Designing a minibinder against a trigger factor domain

Our target is a trigger factor C-terminal domain-containing protein from a Candidatus Moranbacteria bacterium, and the sequence may cover just one domain of it. The site is mostly helical, with a little loop, and it mixes hydrophobic side chains with charged and polar ones.

Target sequence: MNNVEEQKSADNIQEIIVKEFGFEDLTDESQKELIERMTESVIKRVLVDAYAKLSESNRKEFEEMMENIEEVEPDSIDGFLREKLTDYDGIIQEAVSDLKKHISESTSSKE

Starting binder, a minibinder of 93 residues: SRKKRLIRAAIFFFEAWTDFSLRAEALAGVSPEAAEAFAEEQVPRIDRLFERLQEALEEVEADEELDESDEREREFLRGLLESYRRFRRRRRR

Predicted structure:
Amino acid sequence: MNNVEEQKSADNIQEIIVKEFGFEDLTDESQKELIERMTESVIKRVLVDAYAKLSESNRKEFEEMMENIEEVEPDSIDGFLREKLTDYDGIIQEAVSDLKKHISESTSSKE
Amino acid sequence: SRKKRLIRAAIFFFEAWTDFSLRAEALAGVSPEAAEAFAEEQVPRIDRLFERLQEALEEVEADEELDESDEREREFLRGLLESYRRFRRRRRR
């Protein structure tokens, strides 16, 4: 049973966002939509950062997957990046952390 | 409701601002001229979305019945607005 490996990257990223921003109590439908949009934004950053770390040949394969995204199973992109990049989870964590640092530094400003 | 208006304004601004930030950064790595043209095209729209979010947040924060369970959301939104203000200060001439 390898069902843990089939868990989608989007679900994992959303859990990280909820924990990092303290959004566990945001349960209403519009708040859930906000969280989903934040997750999508982080995914875009992860894809850009992962692409920058791929070899030339792996980039070409990745580009073909993205050009045919409608025909690609949702988990195939996540599986490809996990296979080709040993620090893929680190890329995910950094993308979430960068979003949080960027916003948090702005709100706290100087005291 | 004010809360629904706030969240919708937040979504529109967040999507525009973060997508712009990501794409502008990528463009700047290849062609600074292209990144600047992109900014000139997009910033006026993001300014309007910023103003809408700022107004919506002010309305919620002026309400005497603030929901404490939404404080994390408000903190996030204030940070989001300030990140854009910082970008605009750097870009201003």

The binder meets the site with its first and third helices. Every structure and every shift in binding here comes from computation, and none has been measured. Each round alters the best design so far, which we call the working design, and is judged against it.

Round 1. We begin with S21→N + R93→Q, and the pair ranks better. Neither position, 21 in the first helix or 93 at the binder's tail, holds a steady contact with the target before or after, and binder K3 stops packing against target Q31. The contacts offer no explanation for the gain, but both changes enter the working design.

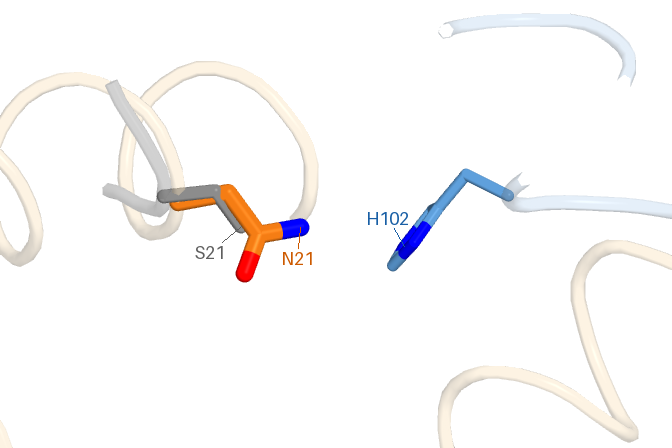
S21→N is shown near target H102, with the old side chain in gray, the new one in orange and target residues in blue. Throughout, dashed lines are the polar contacts of just the one model drawn; the description keeps to bonds found in a majority of the models.

Round 2. F14→N + W17→K + G79→F scores far below the working design, and no reliable bound arrangement emerges. Binder F14 had rested against target M38, S41 and L99, while W17 and G79 only grazed target H102 and I103. Trading a well-packed ring for a small polar amide is a likely cause, though the three effects cannot be separated. We keep none of them.

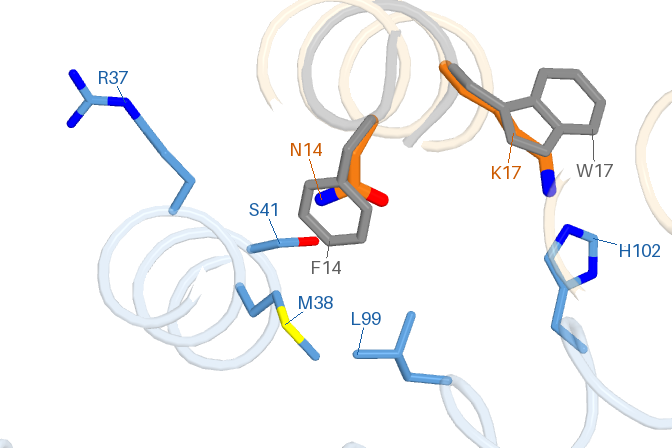
F14→N + W17→K is laid onto the earlier pose, with target R37, M38, S41, L99 and H102.

Round 3. E25→G + R86→I + R90→W is expected to reduce affinity sharply and is dropped. Glycine removes the salt bridge from binder position 25 to target R45, and it tends to loosen a helix. In the third helix, position 86 swaps a hydrogen bond to the backbone of target H102 for packing against S106, while position 90 forms nothing lasting. Either lost polar link could contribute.

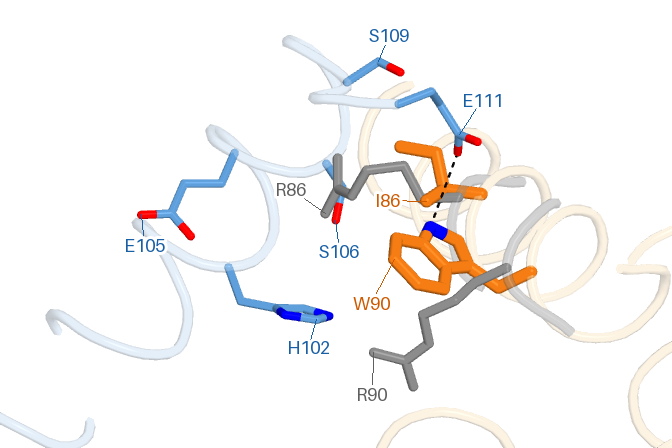
R86→I + R90→W appears with target H102, E105, S106, S109 and E111.

Round 4. With T18→I + L22→F + F76→L, the design ranks far worse and cannot be placed on the target with confidence. Binder T18 had lightly touched target S41, L22 had lain against K44, R45 and V48, and F76 had nestled among F21, F23, M38 and I103. All the new residues are hydrophobic, so shape may be the trouble, with extra bulk at 22 or too little at 76. The working design stays.

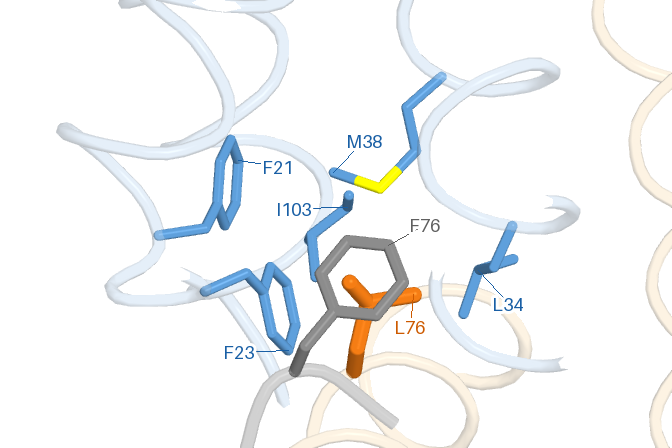
F76→L is shown among target F21, F23, L34, M38 and I103.

Round 5. Next is I11→K + E15→M, which scores far below the working design and leaves the binding geometry uncertain. Binder I11 had packed against target E33, L34 and R37, and E15 had formed a salt bridge with R37. Adding a positive charge beside that arginine while removing its negative partner plausibly spoils the patch. Both changes are discarded.

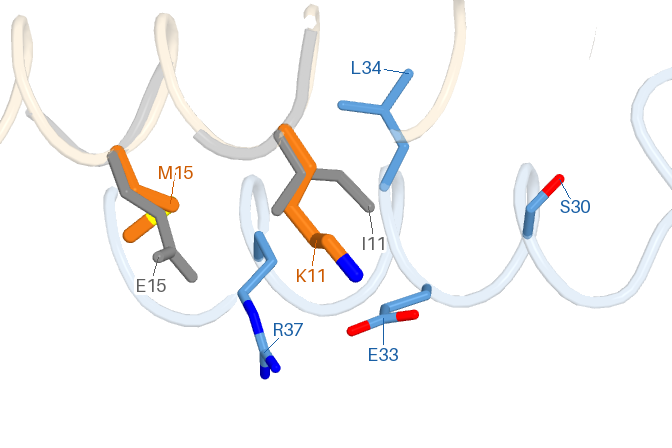
I11→K + E15→M is overlaid on the earlier pose, beside target S30, E33, L34 and R37.

Round 6. A26→L, a single change in the first helix, is expected to enhance affinity. The alanine made no lasting contact, whereas leucine reaches target V48, which binder L22 also touches. Binder K3 regains its packing on target Q31 as well. The longer side chain probably extends the hydrophobic contact around V48, and we carry it forward.

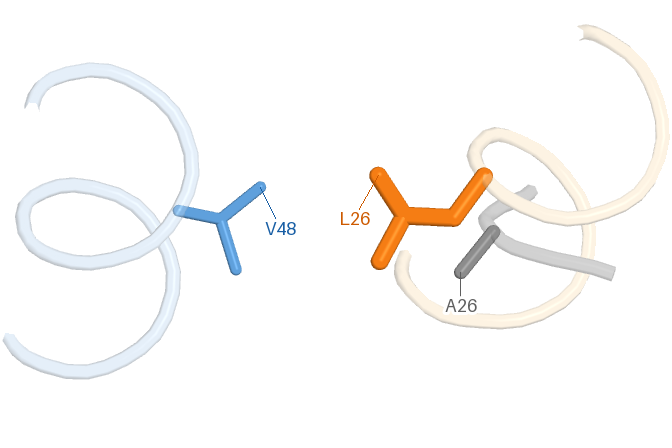
A26→L is drawn with target V48.

Round 7. F14→D + F76→L ranks far worse, with no dependable model of the complex. This takes away the binder ring against target M38 and L99 together with the one against F21, F23, M38 and I103. Aspartate would be costly to bury in such hydrophobic surroundings. Both rings look important, although neither is replaced alone, and both stay in the working design.

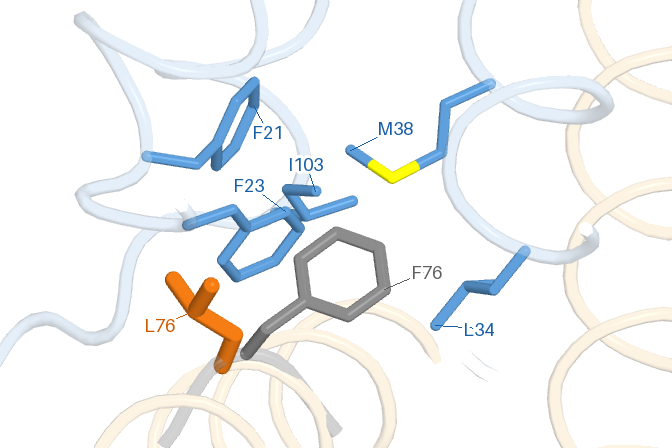
F76→L is laid onto the earlier pose, among target F21, F23, L34, M38 and I103.

Round 8. For I7→L + E25→K, the prediction is a large drop in affinity, and the binder's placement is unresolved. Binder I7 had packed against target S30 and L34, and leucine branches differently. Lysine at 25 brings a positive charge where glutamate paired with target R45. As in round 3, losing that pairing is a reasonable suspect, but position 7 may share the blame. We set the pair aside.

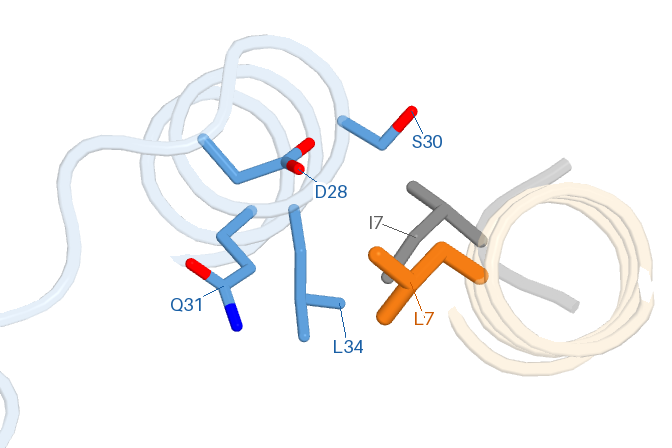
I7→L appears with target D28, S30, Q31 and L34.

Round 9. In the third helix, S69→G + E73→V + R74→I scores above the working design. Binder E73 had packed against target L26 and hydrogen-bonded to Q31. Valine gives up that bond but packs against F23, L26 and Q31, which suggests that this spot prefers a nonpolar side chain. Position 69 only brushes the target in either form, and 74 has no steady contact. Elsewhere, binder K3 slips off target Q31 and I7 off L34. The gain belongs to the set, and all three changes are kept.

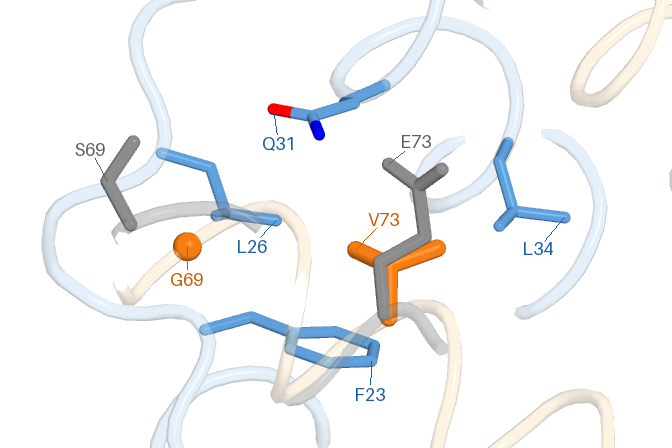
E73→V + S69→G is shown with target F23, L26, Q31 and L34.

Round 10. E15→D leaves predicted affinity about where it was. The shorter acid keeps the salt bridge to target R37 and no longer sits close to the like charge of target E40. It stops packing against R37, though binder F14 now does so. The charge seems to matter more than the length, and we stay with glutamate.

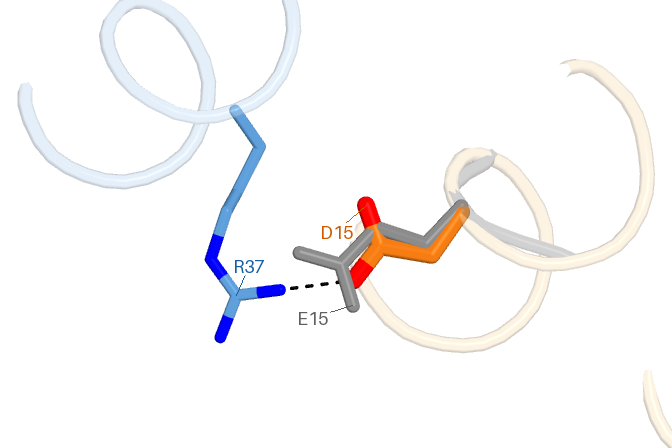
E15→D is drawn with target R37.

Round 11. R90→A ranks about level with the working design. Neither side chain at this late position in the third helix engages the target steadily. Binder R86 loses its packing against target E105, at no evident cost. The change is not adopted.

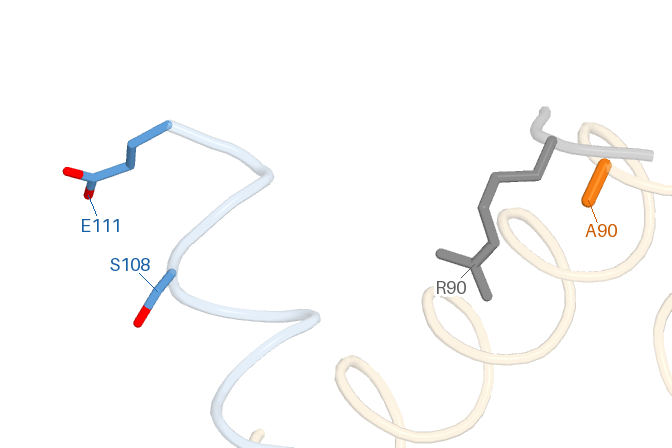
R90→A is shown near target S108 and E111.

Round 12. E15→D + R23→E + A24→Y scores much the same as the working design. Aspartate again pairs with target R37, binder F14 leans on that arginine, and positions 23 and 24 stay out of the interface. A salt bridge appears between binder D19 and target K44, yet brings no net gain, so the working design stands.

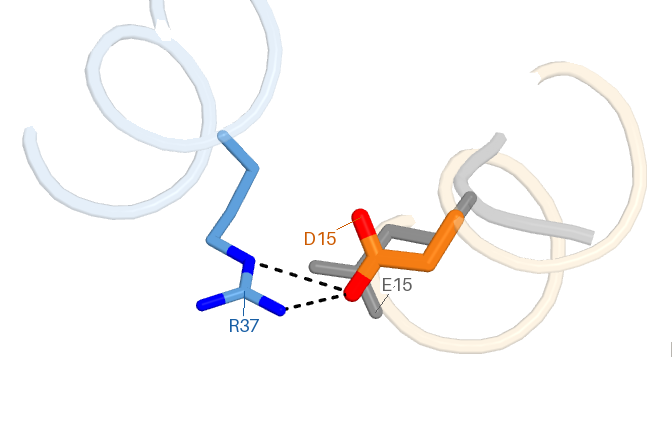
E15→D appears beside target R37.

Round 13. With E15→D + D63→F, we expect essentially unchanged affinity. The salt bridge to target R37 survives, binder F14 gains contact with R37, and R86 loses contact with target E105. The new phenylalanine, in the second helix, finds no steady partner on the target. We keep neither change.

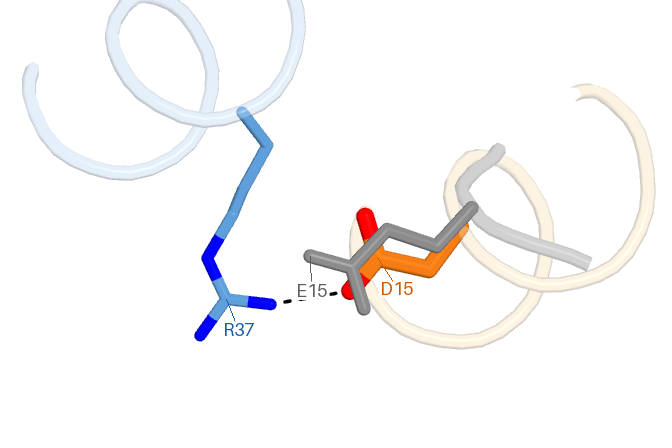
E15→D is pictured with target R37.

Round 14. N21→K + L26→F + D70→E ranks worse. In the working design, binder N21 now hydrogen-bonds to target H102, which lysine merely grazes. Phenylalanine at 26 loses leucine's packing against target V48. The longer acid at 70 gives up a hydrogen bond to target Q31 and only skims L26 and Q31, while binder V73 also leaves Q31. Each larger side chain seems to fit less well, though we cannot apportion the loss, and the set is dropped.

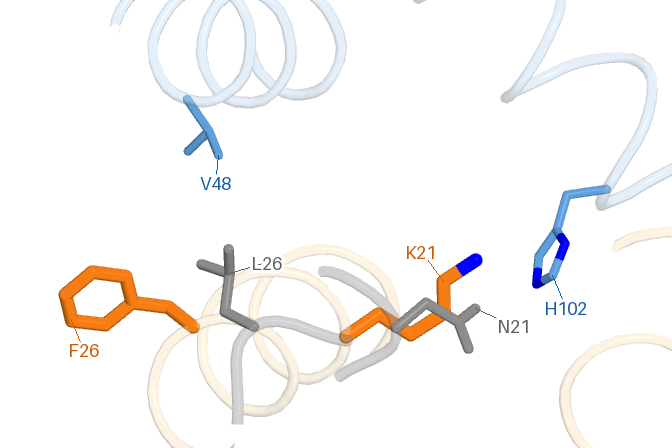
N21→K + L26→F is shown with target V48 and H102.

Round 15. E40→R + I46→L + R90→A makes no appreciable difference to the ranking. Binder positions 40 and 46 lie in the second helix and, like 90, have no stable target contact before or after. That is probably why even a charge reversal passes unnoticed. Nothing is carried forward.

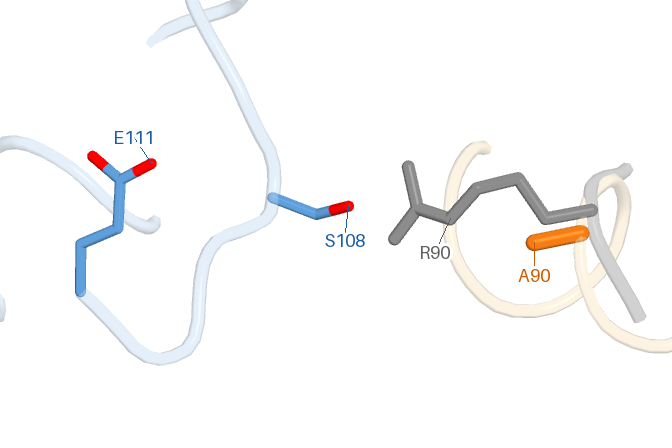
R90→A is drawn near target S108 and E111.

Round 16. D67→T + R90→A scores on a par with the working design. Binder position 67 lies in the loop before the third helix, and neither it nor 90 takes hold of the target in either form. The working design is retained.

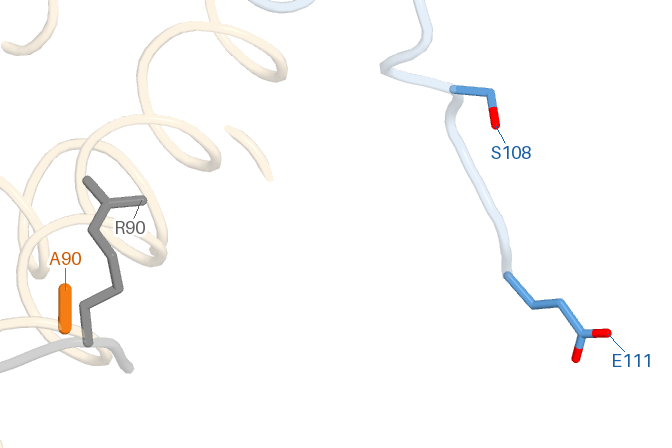
R90→A appears with target S108 and E111.

Round 17. Predicted affinity holds steady with E15→D + Q42→L. This time aspartate keeps both the packing and the salt bridge with target R37, and binder F14 joins it there. Position 42, in the second helix, remains clear of the target. Neither change is taken up.

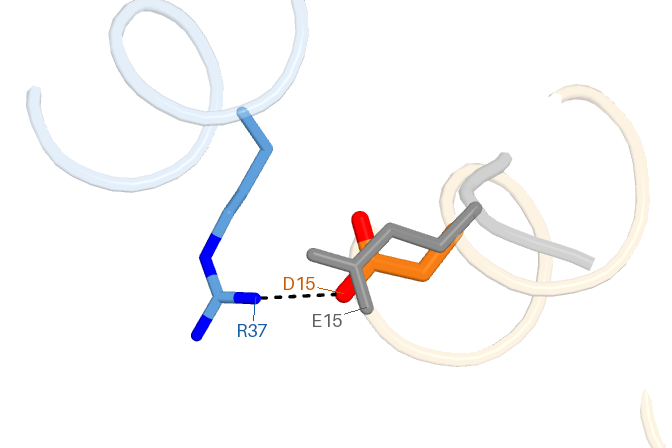
E15→D is shown next to target R37.

Round 18. V73→Q is expected to reduce affinity greatly. Glutamine hydrogen-bonds to target Q31 and packs against it, but loses valine's contacts with F23 and L26. Elsewhere, binder F14 picks up target R37 and R86 lets go of E105. Because this change stands alone, it is good evidence that nonpolar packing at 73 outweighs a hydrogen bond, and it hints that valine contributed in round 9. Valine stays.

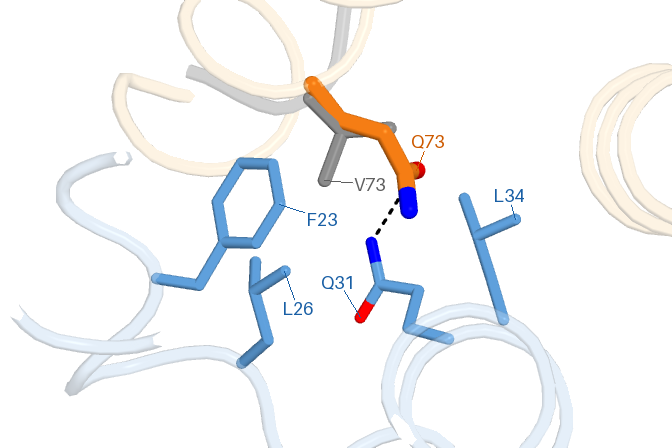
V73→Q is drawn among target F23, L26, Q31 and L34.

The best design overall is the one from round 9, carrying S21→N + A26→L + S69→G + E73→V + R74→I + R93→Q. It ranks far better than the start, and its interface is predicted with confidence.

Final sequence: SRKKRLIRAAIFFFEAWTDFNLRAELLAGVSPEAAEAFAEEQVPRIDRLFERLQEALEEVEADEELDEGDERVIEFLRGLLESYRRFRRRRRQ

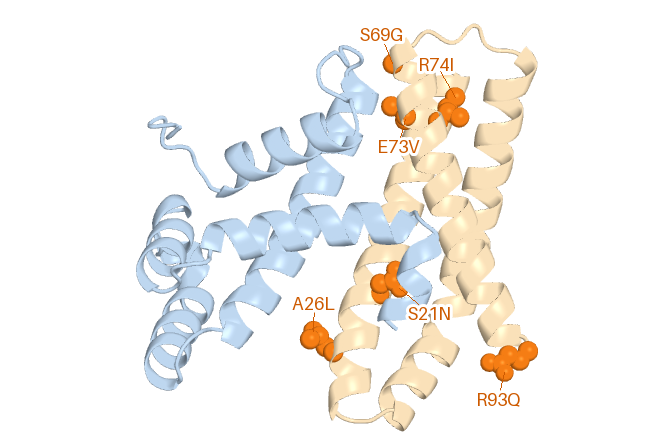
The whole final complex has the target in pale blue, the binder in pale orange and the side chains that differ from the start as orange spheres.

So what does this target want? The predictions favor a hydrophobic core with well-fitted shapes. The clearest evidence is for a compact nonpolar residue at binder position 73, against target F23 and L26, and for leucine at 26, against target V48. They also favor keeping binder F14 and F76 on the hydrophobic surface around target M38, supported by I7, I11 and L22, although those positions are tested only in combinations.

Around that core, the predictions favor acids facing the target's arginines: glutamate or aspartate at binder position 15 for R37, and glutamate at 25 for R45. Short polar partners also seem to suit, with binder N21 at target H102 and D70 at target Q31. The things to avoid are polar or charged replacements in the hydrophobic patches, positive charges facing those arginines, and extra bulk where leucine already fits. The changes tried in the second helix and at position 90 offer no predicted gain.